The target was a bacterial bleomycin resistance protein. The site addressed by this antibody Fv was a largely nonpolar surface where a helix runs through a short loop into a strand, with neighbouring segments forming its rim.

Target sequence: MSDALEPALVPELLVTDLDRSIAFWCGLCGFAISYSRPDERFAYIVLGSAHVMLEQVGVGRNWVTSPLQHPLGRGVNFQITVPDSGTLATVLDHAGVELFMQLETKWYRVGEEEAGVQQFLVQDPDGYLVRFQSSAGRRRLGR

Starting Fv: VH: QVQLVQSGAEVKKPGASVKVSCKAFGYNFTSYYIHWVRQAPGQGLEWVGWIVPYDGSTNYAQKFQGRVTMTRDTSISTAYMELSRLRSDDTAVYYCARTLFLPGIFGIWGQGTMVTVSS VL: DIQMTQSPSSVSASVGDRVTIACRASESILFFLNWYQQRPGKAPQLLIYAASKLQSGVPSRFSGSGSGTDFTLTINSLQPEDFATYYCQQAYFMSATFGGGTKLEIK

All the structures and outcomes described here were computed, and none was measured in the lab. Binder residues carry H: or L: for the heavy or light chain, and target residues have no prefix. Numbering runs sequentially along each chain and follows no antibody scheme.

In the starting model, CDR-L1 lay against the helix around Ile22, CDR-L3 ran along the strand around Ile33, and CDR-H3 reached from Gly27 and Gly30 across to Val91. Each trial was built on, and compared with, the best design up to that point, called the template.

Trial 1, L:L30H in CDR-L1, was predicted to be very harmful. L:Leu30 had rested against Asp19 and Ile22 on the helix, and with histidine there the Fv could not be placed reliably on the target. A histidine near an aspartate can look attractive, but a flat, polar ring was probably a poor replacement for leucine against Ile22.

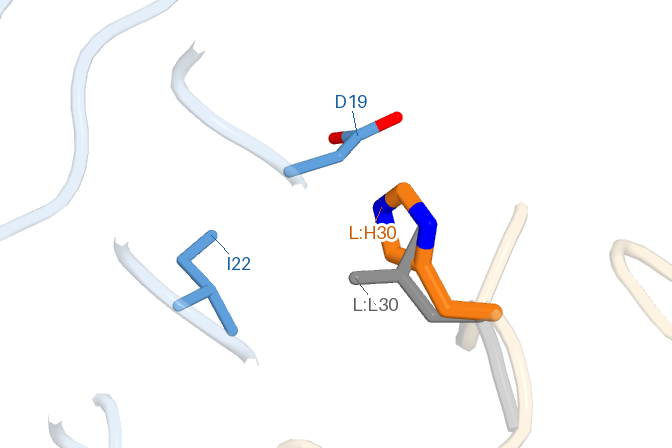
L:L30H overlaid on the template's pose, with the old side chain in gray, the new one in orange, and target residues Asp19 and Ile22 in blue. Throughout, dashed lines are the polar contacts of just the one model drawn; the discussion ignores those that don't recur across predictions.

In trial 2, the CDR-H1 substitution H:Y33Q was also predicted to do severe harm. H:Tyr33 had only grazed Leu47 and Gly48, yet the glutamine variant had no well-defined binding mode. So light a contact does not explain so large a loss, and the ring may have been supporting the neighbouring binder loops.

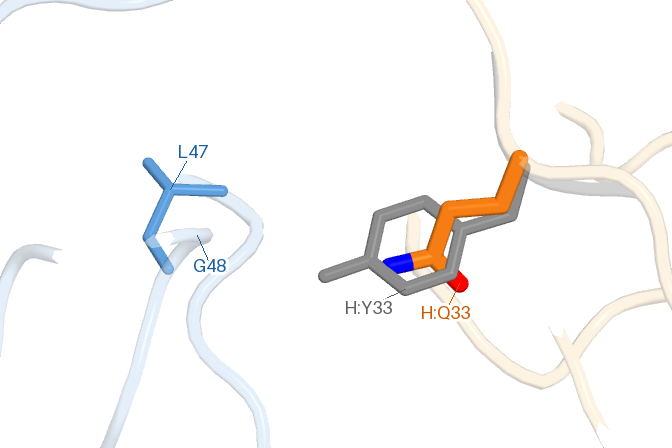
H:Y33Q superimposed on the template's pose, beside Leu47 and Gly48.

Trial 3 tested H:Y33I at the same position, and the prediction was again strongly harmful. Isoleucine kept a hydrophobic side chain where tyrosine had brushed Leu47 and Gly48, but the complex was still uncertain. Taken with the glutamine result, this suggested that the position needed something particular to tyrosine, perhaps its size or aromatic shape.

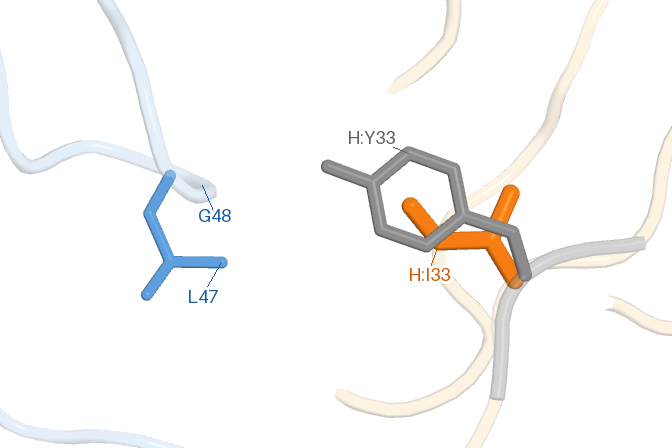
H:Y33I laid onto the template's pose, near Leu47 and Gly48.

L:Y92F in CDR-L3, trial 4, was predicted to be highly harmful. L:Tyr92 had bridged the helix and strand by contacting both Ile22 and Ile33, whereas the variant gave no trustworthy placement. Only a hydroxyl was removed, and it had no modelled hydrogen bond to the target, so the contacts leave this result unexplained.

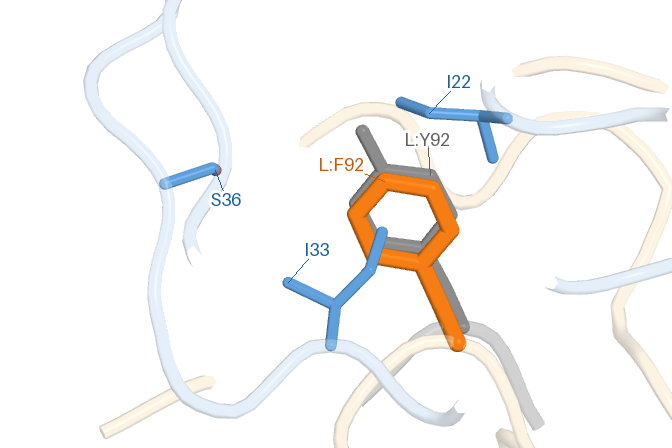
L:Y92F with target residues Ile22, Ile33 and Ser36.

Trial 5 made L:M94L, also in CDR-L3, and was predicted to be harmless, with no clear gain. L:Met94 had contacted Ala32, Ile33, Ser34 and Val46, and its backbone had formed a hydrogen bond with the backbone of Ile33. Leucine retained only the Ala32 contact. Why that thinner packing cost so little was unclear, though the position apparently accepted another hydrophobic residue of similar size. The template kept methionine.

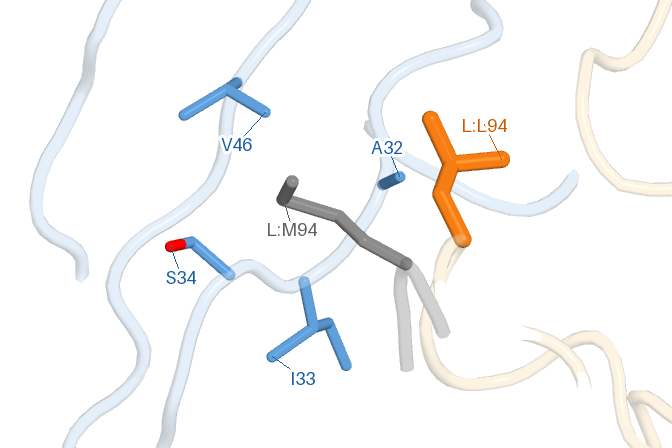
L:M94L among Ala32, Ile33, Ser34 and Val46.

For trial 6, the neighbouring substitution L:F93H was predicted to be helpful. L:Phe93 had leaned on Ile33 and Tyr35. Histidine kept Ile33, gave up Tyr35 and formed a hydrogen bond to Ser36, while L:Met94 lost its contact with Ala32. This strand mixes hydrophobic residues with serines, so a ring able to both pack and hydrogen bond plausibly suited it better. L:His93 became part of the template.

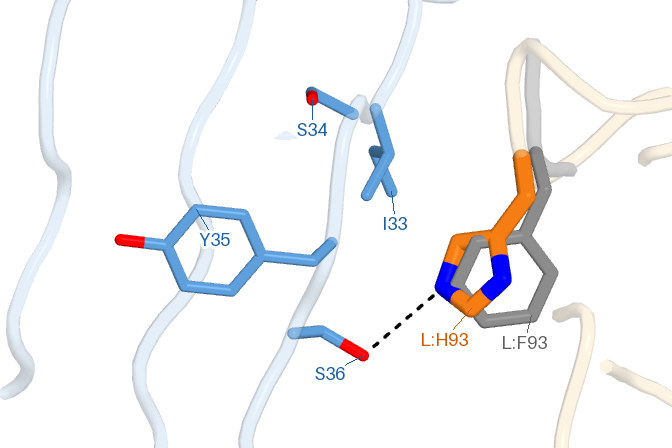
L:F93H alongside the strand residues Ile33, Ser34, Tyr35 and Ser36.

Trial 7, L:F32Y in CDR-L1, came out as very harmful in the prediction. L:Phe32 had sat against Ile22, Cys26 and Gly27, and the tyrosine variant had no dependable pose. Glycine lets a ring come close to the helix backbone, which probably left an added hydroxyl with little room and no good polar partner.

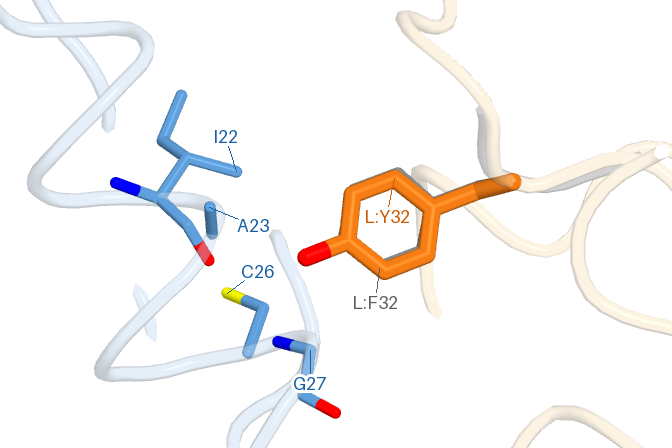
L:F32Y overlaid on the template's pose, with Ile22, Ala23, Cys26 and Gly27.

With L:H93W, trial 8 returned to CDR-L3 and was predicted to be severely harmful. The substitution removed the histidine that touched Ile33 and bonded to Ser36, and no convincing arrangement of the complex emerged. Since both phenylalanine and histidine had been accommodated, the likeliest problem was the bulk of tryptophan's double ring.

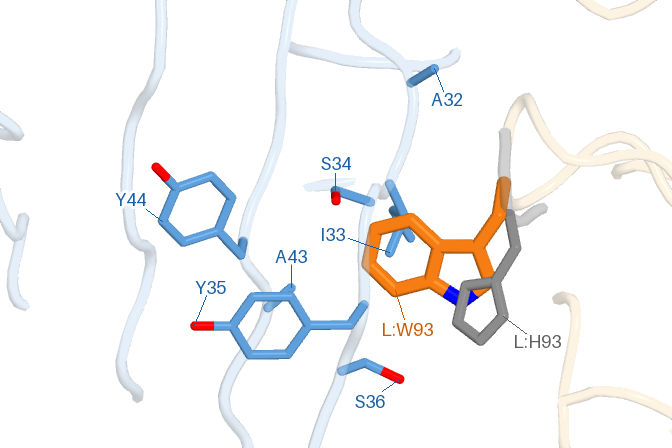
L:H93W placed on the template's pose, with Ala32 through Ser36, Ala43 and Tyr44.

Trial 9 introduced H:F101H in CDR-H3, a substitution predicted to be helpful. H:Phe101 had contacted Thr87, Leu88 and Val91, and histidine kept only Val91. The contacts alone do not account for the gain. One possibility is that a smaller, more polar ring was easier to accommodate at the rim of the site. H:His101 was carried forward together with L:His93.

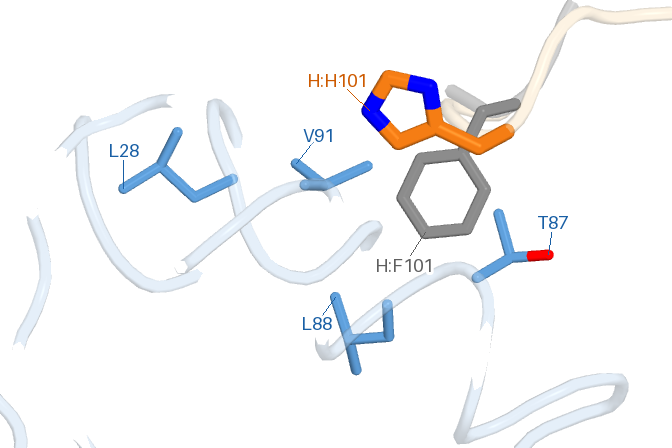
H:F101H near Leu28, Thr87, Leu88 and Val91.

The prediction for trial 10, H:P103Y in CDR-H3, was strongly harmful. H:Pro103 had nestled against Gly30 in the loop between helix and strand, but with tyrosine the Fv's position became uncertain. Proline is compact and restricts the backbone, so the substitution may have both loosened CDR-H3 and crowded a close approach to the target.

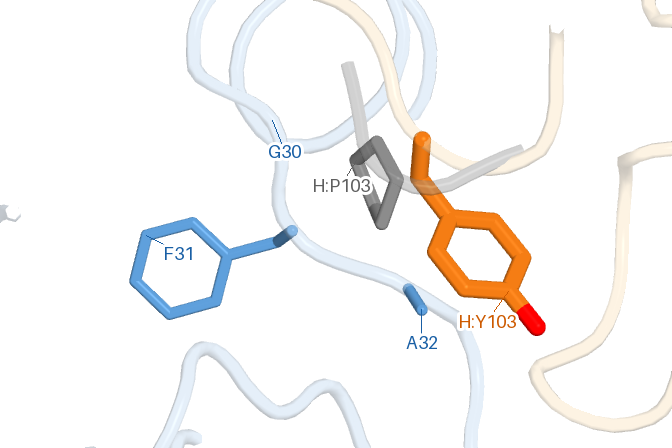
H:P103Y beside target residues Gly30, Phe31 and Ala32.

H:L102S, made in the same loop in trial 11, was predicted to be very harmful too. H:Leu102 had covered Gly27, whereas serine only skimmed Cys26 and Gly30. The Fv shifted on the target, and H:His101 lost its contact with Val91. Leucine therefore seemed to act as a hydrophobic anchor for the loop, a job that a short polar side chain could not do.

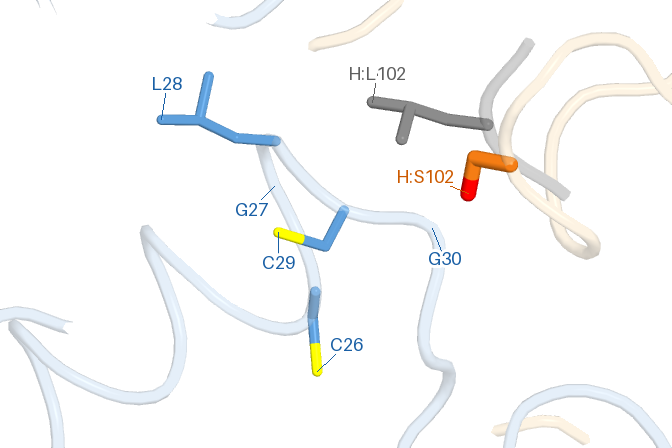
H:L102S with the target segment from Cys26 to Gly30.

In trial 12, H:S31E in CDR-H1 was predicted to be harmful. H:Ser31 had made only glancing contact with Pro83. The longer glutamate packed against that proline, but it also brought a negative charge close to Asp84. Repulsion between the carboxylates probably outweighed the added packing, and serine stayed in the template.

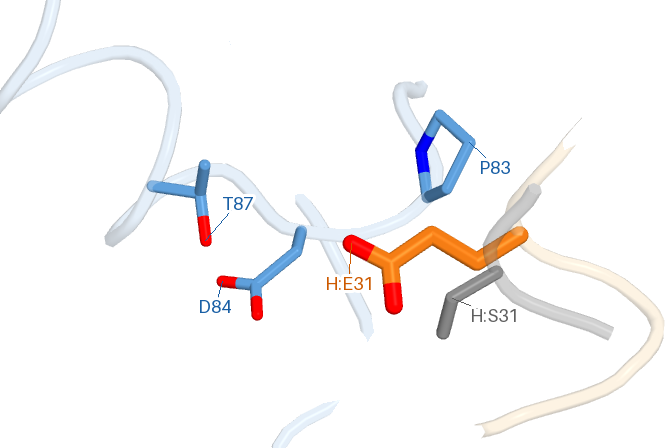
H:S31E next to Pro83, Asp84 and Thr87.

Trial 13 put L:L30I into CDR-L1, with a harmful predicted effect. Isoleucine contacted Asp19 and Ile22 just as leucine had, so the explanation presumably lay in finer geometry, such as its branching closer to the backbone. The loss was smaller than with histidine, consistent with a position that favored aliphatic character in general and leucine's shape in particular.

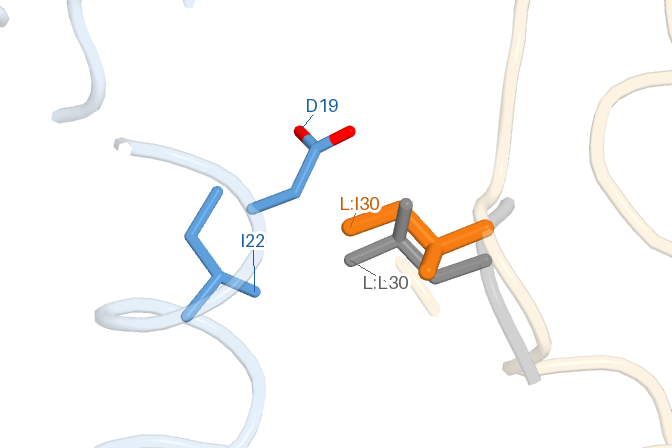
L:L30I against the helix residues Asp19 and Ile22.

Trial 14, H:G104L in CDR-H3, was predicted to be helpful. H:Gly104 had made no consistent contact with the target, and leucine just reached Ala32. Meanwhile, L:His93 exchanged its hydrogen bond to Ser36 for one to the backbone of Ser34. With so little direct contact, the benefit may have come from a less flexible CDR-H3 or a small adjustment in how CDR-L3 met the strand. H:Leu104 entered the template.

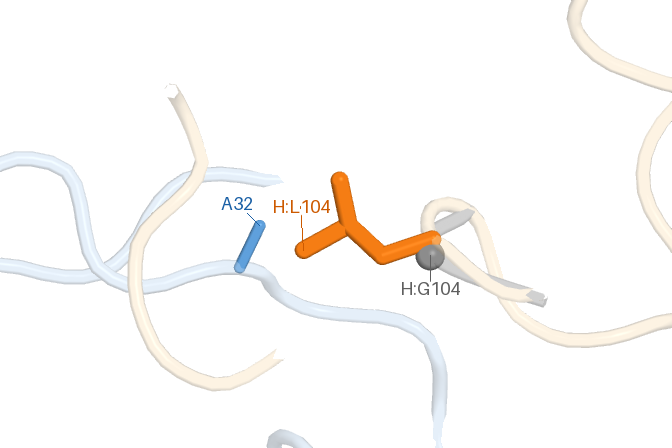
H:G104L and target residue Ala32.

The best design overall was L:F93H + H:F101H + H:G104L. It was predicted to be far better than the starting Fv, and its interface was modelled with confidence.

Final Fv: VH: QVQLVQSGAEVKKPGASVKVSCKAFGYNFTSYYIHWVRQAPGQGLEWVGWIVPYDGSTNYAQKFQGRVTMTRDTSISTAYMELSRLRSDDTAVYYCARTLHLPLIFGIWGQGTMVTVSS VL: DIQMTQSPSSVSASVGDRVTIACRASESILFFLNWYQQRPGKAPQLLIYAASKLQSGVPSRFSGSGSGTDFTLTINSLQPEDFATYYCQQAYHMSATFGGGTKLEIK

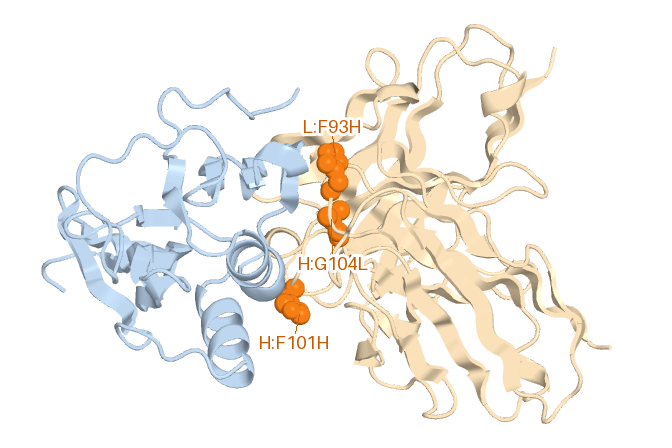
The whole final complex, with the target in pale blue, the binder in pale orange, and the side chains changed by L:F93H + H:F101H + H:G104L as orange spheres.

For this target, the predictions favored closely fitted nonpolar side chains over the helix and the loop after it. These were L:Leu30 on Asp19 and Ile22, L:Phe31 on Ala23, L:Phe32 on Ile22, Cys26 and Gly27, H:Leu102 on Gly27 and Leu28, and H:Pro103 on Gly30. Along the strand, they favored L:Tyr92 spanning Ile22 and Ile33, and the small hydrogen-bonding ring of L:His93. L:Met94 added packing and a backbone hydrogen bond to Ile33, though leucine was tolerated there.

Around that core, the models preferred H:His101 to phenylalanine beside Val91, H:Leu104 to glycine near Ala32, and H:Tyr33 to either replacement despite its slight contact. H:Tyr54 rested on Pro83, but like L:Phe31 it was never varied. The predictions argued against extra bulk at L:His93 or H:Pro103, polar replacements for L:Leu30 or H:Leu102, and a negative charge near Asp84. They also disfavored several conservative swaps near Ile22: isoleucine for L:Leu30, adding a hydroxyl to L:Phe32, and removing one from L:Tyr92.